# Mutational analysis of a nanobody modelled against ribosomal protein L29

The nanobody covered a surface formed by the target's N-terminal segment, a strand with its adjoining loop, and one face of a helix near the C-terminus. This surface, on 50S ribosomal protein L29 from Yersiniaceae, mixed hydrophobic side chains with charged ones. All structures and binding outcomes described here were computed predictions, and none was measured.

Target sequence: MDIKYELVSMGNGVESLLLGNKATGFRIKHNRLMNRFEVSGAGKLKFVRRRAQANKAVVSLFERAVRAKK

Starting nanobody: EVQLVESGGGLVQPGGSLRLSCAASGRTSSIVLMAWYRQAPGKGRELVAGIYWDGDTFYADSVKGRFTISRDNAKNTLYLQMNSLRPEDTAVYYCVAVALRSSSSDRSRGRLAVYWGQGTLVTVSS

Co-folded model of the target and the binder:
């Protein structure tokens, strides 16, 4: 089994971050009205302008949440 | 780095039970998934069961209802309870951990590390 991060479209500009086949609870929403990407999960919310920034941020937020739980 | 040491393998008759253990040491707080794989003689490795960081579990169809994966967070130990064992369960069983890489300043952000134990032999035979 190849365990990796994937972004899966949920529709309406929302992508869910998966690890393997499991949802992490973190997501990216493309807000076209505000021309930004909204990255959220575990009570955190971050705004970035570029897709590449959003892709990195969603993984970073998830990884910080994992490490914080100890 | 993460080290994994399996134990609990042995010889058992069909219908019997065994409990495997996998003691994890090192940077265990970074583990997002632990799993058991097995490899029968002359075959490839196959997934048996896994447990995610949040406690969610999954099983191969061939072991559902007979095997139970669990984890003791205080001891950093993964378990596999194997009941109703069959000759086709004969294999070397490996503990596997998937962990976050050590530093975000590393170019390894978003990359995962995979660690394997040395394996423990389970033989199911009359």
């Amino acid at each position: 089994m190849d365990i990796k991060y994937e972004l899966v479209s949920m529709g309406n500009g929302v992508e869910s971050l998966l690890l393997g086949n499991k949802a992490t609870g973190f997501r990216i929403k493309h807000n076209r009205l505000m021309n930004r990407f909204e990255v959220s999960g575990a009570g955190k919310l971050k705004f970035v302008r570029r897709r590449a920034q959003a892709n990195k941020a969603v993984v970073s937020l998830f990884e910080r949440a994992v490490r914080a739980k100890k | 780095e993460v080290q994994l040491v399996e134990s609990g393998g042995g010889l058992v008759q069909p219908g019997g039970s065994l409990r495997l253990s996998c003691a994890a040491s090192g940077r265990t707080s970074s583990i997002v998934l632990m799993a058991w794989y097995r490899q029968a003689p002359g075959k490839g490795r196959e997934l048996v069961a896994g447990i995610y960081w949040d406690g969610d579990t999954f099983y191969a169809d061939s072991v559902k209802g007979r095997f139970t994966i669990s984890r003791d967070n205080a001891k950093n130990t993964l378990y596999l309870q194997m009941n109703s064992l069959r000759p086709e369960d004969t294999a070397v069983y490996y503990c596997v951990a998937v962990a976050l890489r050590s530093s975000s300043s590393d170019r390894s952000r978003g990359r995962l590390a995979v660690y394997w134990g040395q394996g423990t032999l389970v033989t199911v035979s009359s």

Residues were numbered sequentially along each chain, without an antibody numbering scheme. In the starting model, binder Y37, L47 and F58 lay against target M1, while binder L33, V98 and L112 gathered around target I3. Binder Y52, W53, D54 and D56, all in CDR2, surrounded target K22, and binder V32, L100 and R101 reached the helix. Each trial mutated the best design so far and was compared with it.

## Trial 1: V98->D

V98->D was strongly disfavored by the calculation. The CDR3 valine had rested against target I3, and the variant could not be placed reliably on the target. A carboxylate was probably costly to bury beside this hydrocarbon side chain.

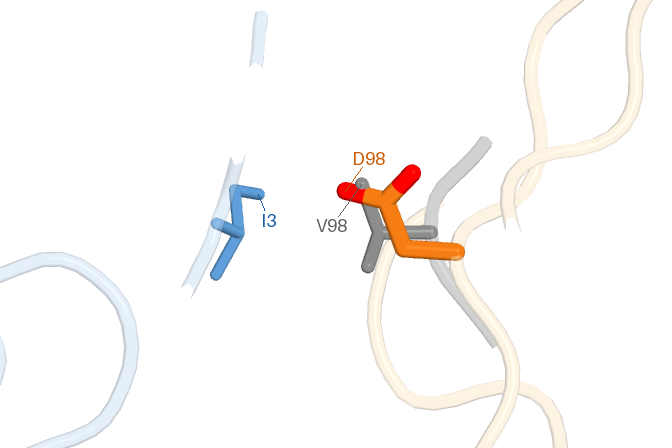
V98->D beside target I3, with the old side chain in gray, the new one in orange and the target in blue. Dashes in these pictures mark polar contacts in a single prediction; a bond that most other predictions lack is treated as absent in the text.

## Trial 2: R101->Q

R101->Q was predicted to be tolerated, but offered no gain and was not kept. Glutamine retained the hydrogen bond from the CDR3 backbone to target R67, which may explain why the side chain mattered little. Binder R109 also gained contact with target K56 and S60.

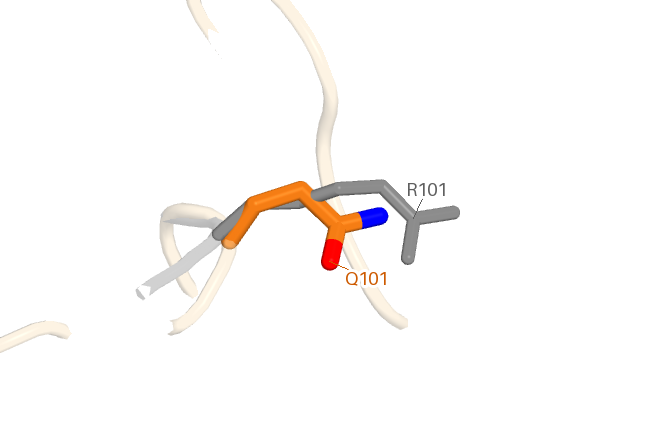
R101->Q, with no target residue near enough to be drawn.

## Trial 3: W53->M/D56->Y/L112->Q

W53->M/D56->Y/L112->Q ranked far lower and gave no dependable model of the complex. Binder W53 had spanned target L19, K22, T24 and F62, binder D56 had formed a salt bridge with target K22, and binder L112 had touched target I3 and Y5. Losing the broad ring, the charge or the nonpolar leucine could each have contributed.

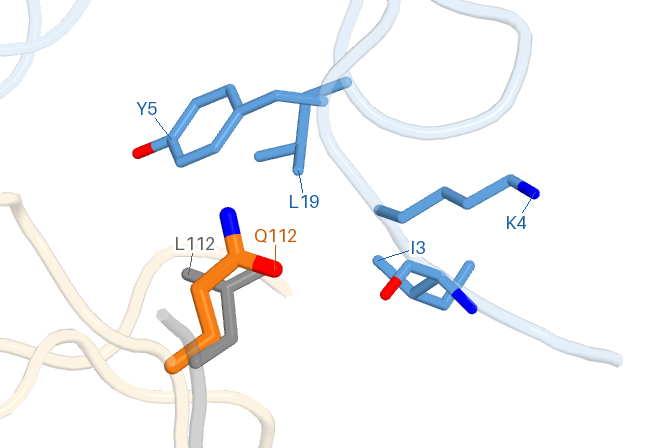
L112->Q, superimposed on the earlier pose, near target I3, K4, Y5 and L19.

## Trial 4: D54->E/L100->N/S102->W

D54->E/L100->N/S102->W produced a large predicted loss, leaving the binding mode uncertain. Binder D54 had paired with target K22, binder L100 had lain along target E63, V66 and R67, and binder S102 had only grazed R67. A polar asparagine plausibly covered the helix less well than leucine, although its effect was not isolated.

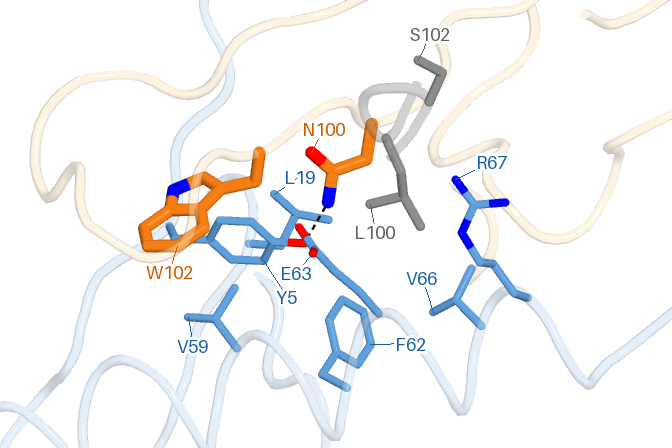
L100->N/S102->W among target residues including F62, E63, V66 and R67.

## Trial 5: R109->A

R109->A left the ranking essentially unchanged and was not adopted. This CDR3 arginine had made marginal contact with target S60 and E63, so little was apparently given up when alanine made no persistent contact. At target M1, binder V96 gained packing while binder Y37 lost its hydrogen bond.

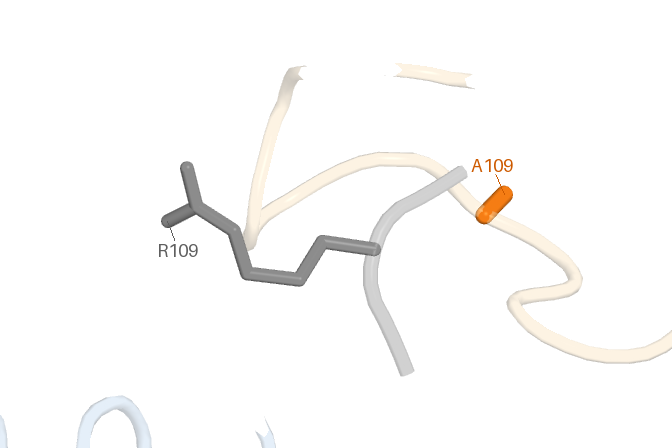
R109->A, with the old binder superimposed on the new pose and no target residue close enough to show.

## Trial 6: D56->E

The calculation was indifferent to D56->E, and aspartate was retained. Glutamate lost the packing against target K22 but preserved the salt bridge, suggesting that either acid could reach the flexible lysine.

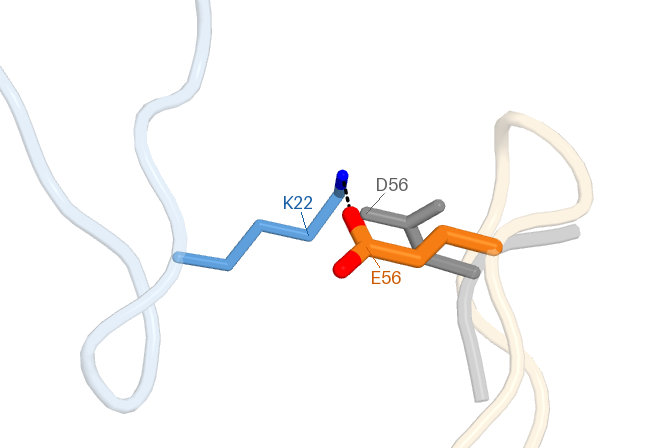
D56->E beside target K22.

## Trial 7: Y52->N

Y52->N was predicted to be severely damaging. The CDR2 tyrosine had lain against target K22, and with asparagine no reliable pose emerged. An aromatic ring can cover the hydrocarbon stem of a lysine, which a small amide probably could not do.

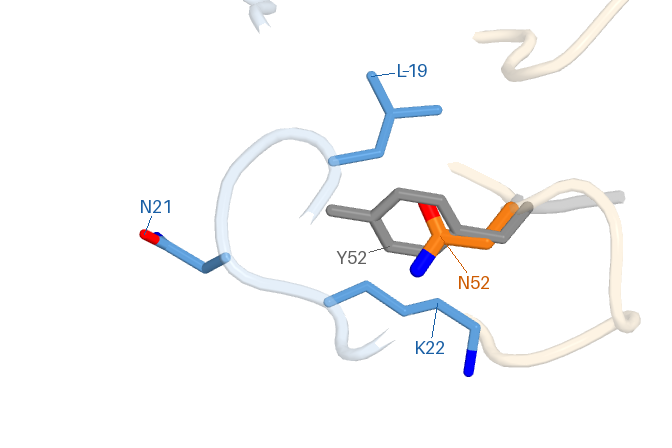
Y52->N, overlaid on the earlier pose, with target L19, N21 and K22.

## Trial 8: S29->N

S29->N ranked higher and became the best design so far. Serine in CDR1 had only brushed target V66, whereas asparagine formed a hydrogen bond to the backbone of target R67. Its longer reach may have been the advantage in this pose. Binder V32 also gained contact with target F62, and binder R109 a hydrogen bond to target S60.

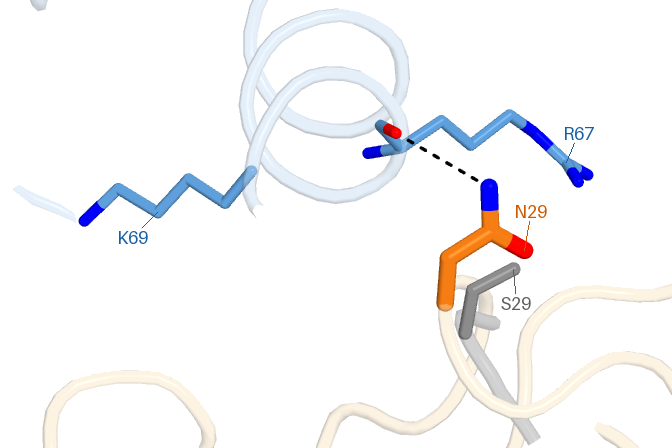
S29->N near target R67 and K69.

## Trial 9: D56->E

Repeated in the design carrying N29, D56->E was again neutral by the score and was not kept. The salt bridge to target K22 persisted without the packing, and binder V32 lost contact with target F62. The two acids again appeared interchangeable.

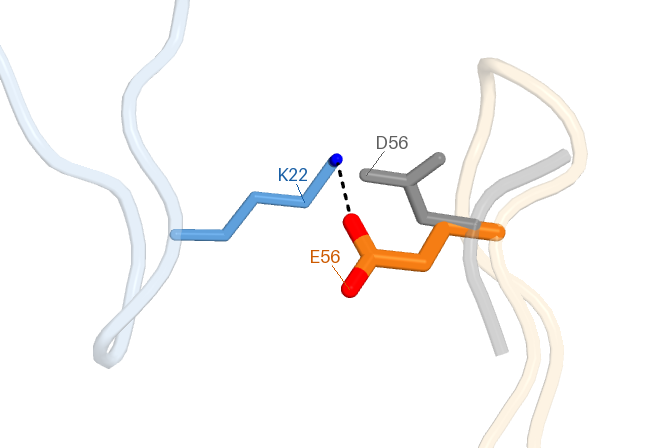
D56->E and the neighboring target K22.

## Trial 10: N29->D/W53->L/G110->L

N29->D/W53->L/G110->L was far inferior by the score, and no trustworthy complex was obtained. Aspartate lacked the donor with which binder N29 had probably bonded to the target R67 backbone, and leucine offered less surface than W53 to target L19, K22, T24 and F62. A side chain at binder G110 might also have disturbed its backbone hydrogen bond to target E63. These possibilities could not be separated.

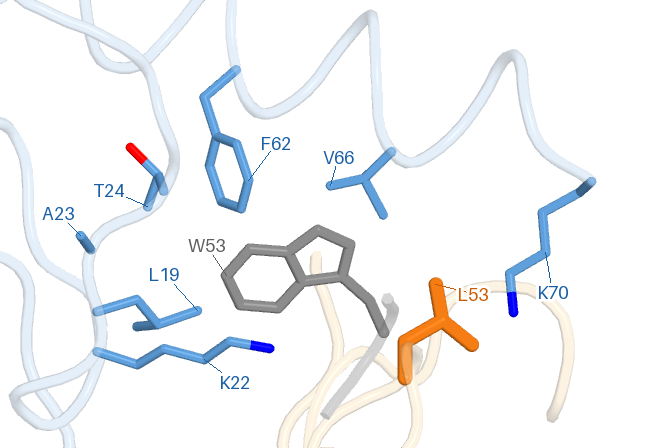
W53->L with target residues including L19, K22, T24 and F62.

## Trial 11: L33->I/R107->A/R111->K

The calculation favored L33->I/R107->A/R111->K, and all three mutations were carried forward. In CDR1, isoleucine met target M1 and I3 as leucine had. In CDR3, neither arginine had held a stable contact; A107 made none either, and K111 only skimmed target E63.

New hydrogen bonds linked binder Y52 to the backbone of target G20, and the backbone of binder S103 to target R67. Contacts at the mutated sites did not explain the predicted gain, which may have been indirect.

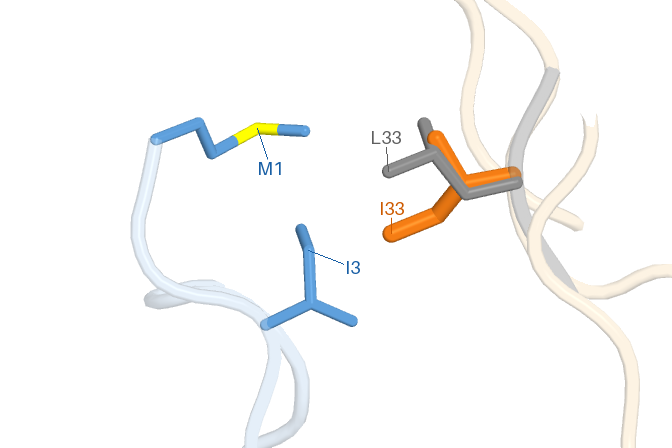
L33->I beside target M1 and I3.

## Trial 12: F58->W

F58->W ranked lower and was discarded. Both aromatic side chains at this CDR2 position lay against target M1, so the contacts did not account for the difference.

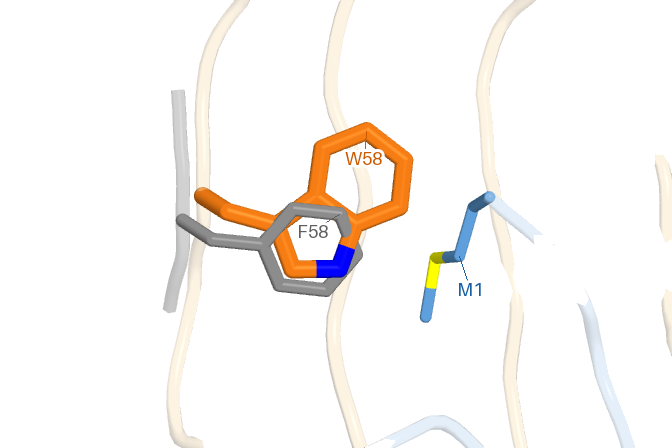
F58->W next to target M1.

## Trial 13: D54->Y/R109->L/L112->F

D54->Y/R109->L/L112->F led to a predicted loss. Binder Y54 exchanged the salt bridge with target K22 for packing against target A23, T24 and F62 and a hydrogen bond to the A23 backbone. Binder L109 stayed on the helix, removing a like charge near target K56 but also a hydrogen bond to target S60. Binder F112 reached beyond target I3 to Y5 and L19.

Although binder T28, N29 and Y37 gained hydrogen bonds, binder W53 lost contact with target L19 and K22, and binder V32 with target F62. The contacts lost around target K22 may have outweighed the additions.

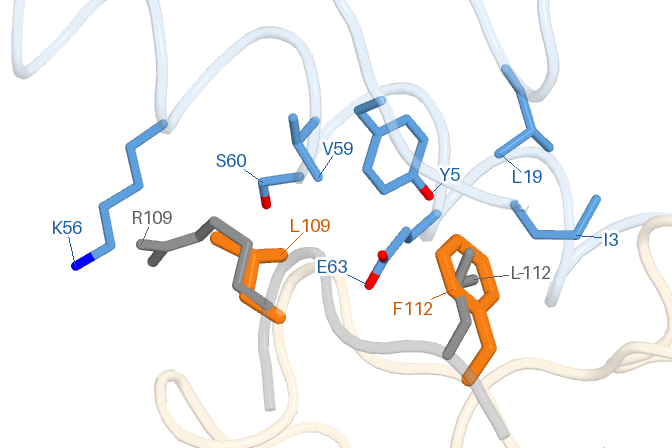
R109->L/L112->F with target residues including I3, Y5, L19, K56, V59 and S60.

## Trial 14: V98->D

Applied to the updated design, V98->D again ranked far lower. With the valine against target I3 replaced, the pose was once more unreliable, strengthening the inference that this site did not accommodate an acid.

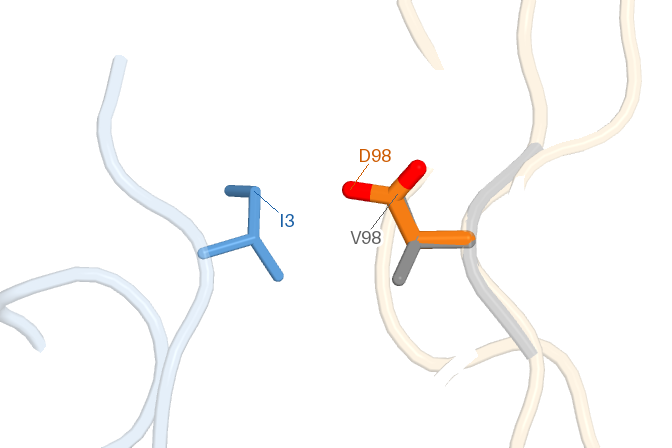
V98->D, placed on the earlier pose, beside target I3.

## Trial 15: W53->L/R101->V/G110->L

W53->L/R101->V/G110->L was predicted to be highly damaging and yielded no well-defined complex. It removed the ring covering target L19, K22, T24 and F62, and altered two CDR3 residues whose backbones had bonded to target R67 and E63. W53->L and G110->L were shared with trial 10, casting suspicion on both without distinguishing them.

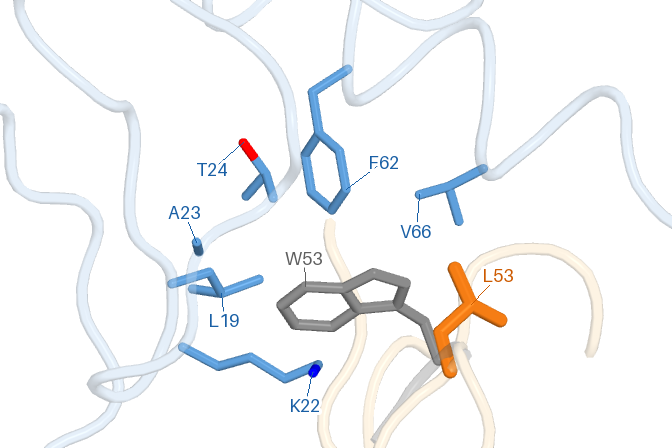
W53->L, overlaid on the earlier pose, near target L19, K22, A23, T24, F62 and V66.

## Trial 16: F58->W/D106->Y/A113->P

F58->W/D106->Y/A113->P was predicted to be advantageous and became the best design so far. In CDR3, D106 had made no lasting contact, but tyrosine lay against target N55, K56 and V59. Binder W58 lost the contact phenylalanine had made with target M1, and position 113 had no steady partner before or after.

The pose shifted. Binder S30 gained a hydrogen bond to target R67, and binder Y37 and K111 packed against target M1 and D2, respectively. The hydrogen bonds gained in trial 11 disappeared, as did the contact of binder V32 with target F62. Wider coverage of the helix by the tyrosine ring was a plausible benefit, but no mutation could be credited individually.

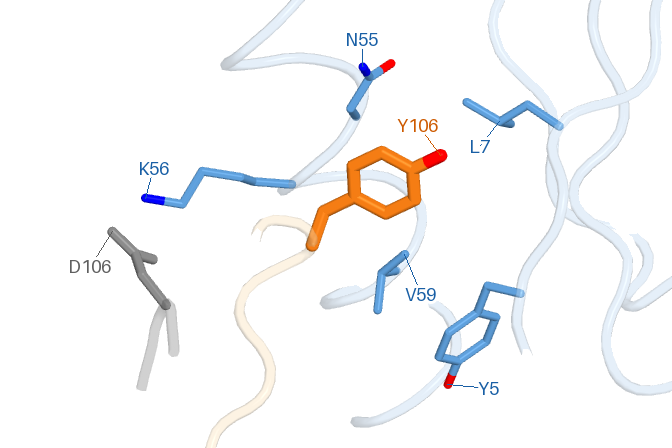
D106->Y, with the old binder superimposed on the new pose, near target Y5, L7, N55, K56 and V59.

## Trial 17: I31->L/V98->I/K111->H

I31->L/V98->I/K111->H was inferior by the score. Binder position 31 still only grazed target V66, and position 98 still met target I3. Binder H111 touched target D2 and K4 but replaced the salt bridge to D2 with a hydrogen bond. Histidine, being mostly uncharged, may have suited the acid less well, though the other mutations could also have contributed.

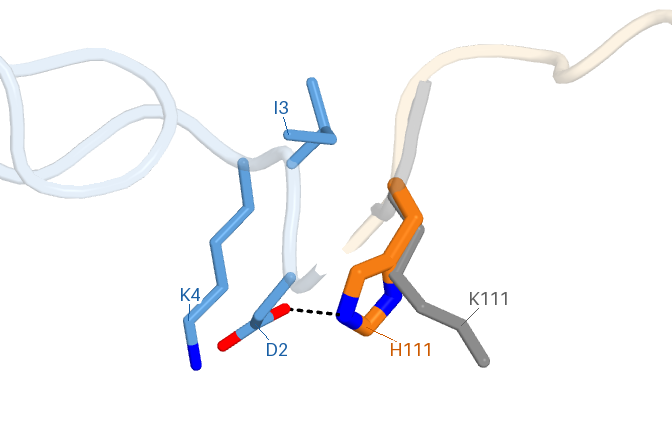
K111->H beside target D2, I3 and K4.

## Trial 18: N29->F/W53->F/R101->T

The calculation strongly disfavored N29->F/W53->F/R101->T. Binder position 29, by now peripheral, remained so, and T101 kept the backbone hydrogen bond to target R67. Binder F53 retained target K22, T24 and F62 but no longer reached L19.

Binder S30 lost its bond to target R67, and binder I33 its contact with target I3. New contacts from binder G110 and L112 to target Y5 did not compensate, nor did the separation of binder R27 from the like-charged target R67. The smaller ring at position 53 was one possible cause.

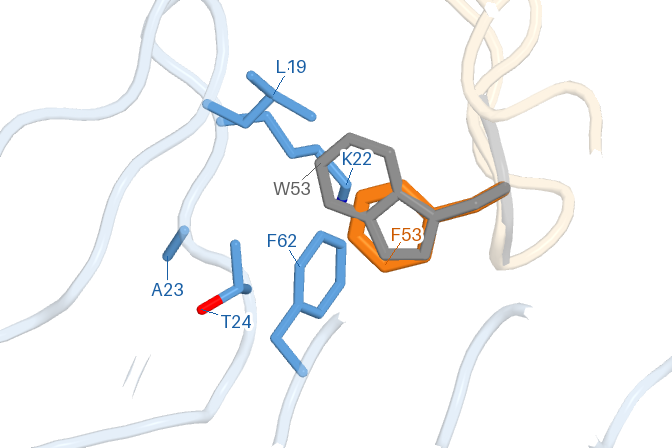
W53->F with target L19, K22, A23, T24 and F62.

## Trial 19: D54->Q/S102->W/L112->W

D54->Q/S102->W/L112->W gave a large predicted loss. Neutral Q54 gave up the salt bridge to target K22, and binder W102 found no stable partner where serine had brushed target R67. Binder W112 still bonded to the target I3 backbone and touched L19, adding packing against target I3 and Y5.

Binder S104 gained a hydrogen bond to target E63, and binder Y106 traded target K56 for E6 and L7. Binder S30 lost its bond to target R67, and binder D56 its packing against target K22. As in trial 13, added contacts may have failed to offset losses around K22.

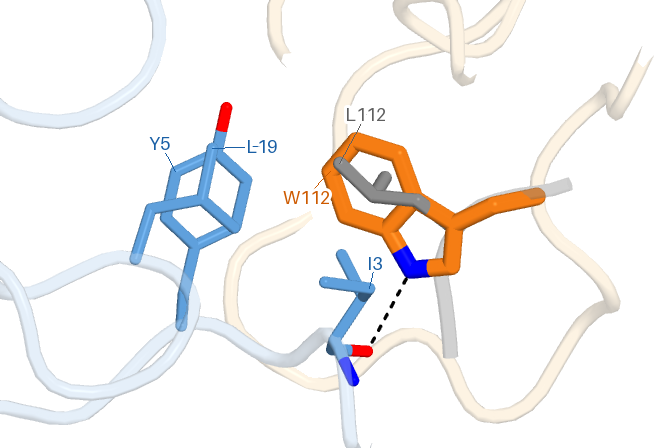
L112->W near target I3, Y5 and L19.

## The resulting design

The best design overall came from trial 16 and ranked far higher than the start, with a confidently predicted interface. It carried S29->N/L33->I/F58->W/D106->Y/R107->A/R111->K/A113->P.

Final nanobody: EVQLVESGGGLVQPGGSLRLSCAASGRTNSIVIMAWYRQAPGKGRELVAGIYWDGDTWYADSVKGRFTISRDNAKNTLYLQMNSLRPEDTAVYYCVAVALRSSSSYASRGKLPVYWGQGTLVTVSS

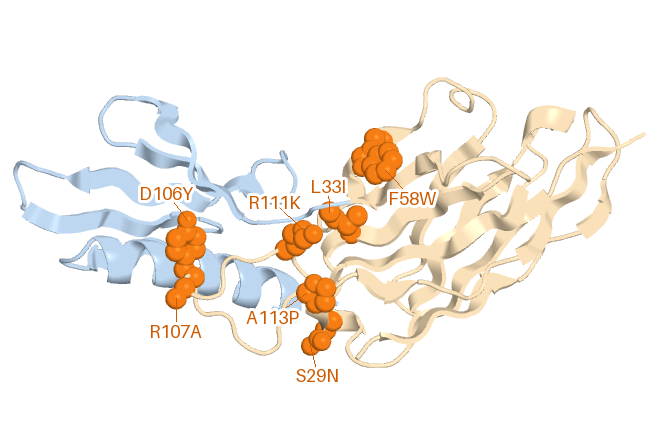
The final complex, with the target in pale blue, the binder in pale orange and side chains that differ from the start as orange spheres.

## What the target wanted from a binder

The predictions favored enclosing target K22 with aromatic and acidic side chains: binder Y52, W53, D54 and either aspartate or glutamate at 56. Single mutations supported this at positions 52 and 56. Every variant replacing W53 or D54 ranked lower, but each also carried other mutations.

Around target I3, L19 and V66, the favored design used aliphatic residues, namely binder V32, I33, V98, L100 and L112. It extended the interface with binder Y106 on the helix and binder K111 opposite target D2. Target R67 was held by hydrogen bonds from binder S30 and the backbone of binder position 101, where glutamine served as well as arginine. Nearby, asparagine was favored over serine at binder position 29, at least before the pose shifted.

The predictions argued most directly against an acid at binder position 98 and a small polar residue at 52. Combinations that shrank binder W53, removed the charge of D54, or replaced G110 or L112 were also disfavored. Larger rings were no general remedy: F58->W ranked lower alone despite appearing in the final design, and variants that added contacts while giving up a salt bridge to target K22 were predicted losses.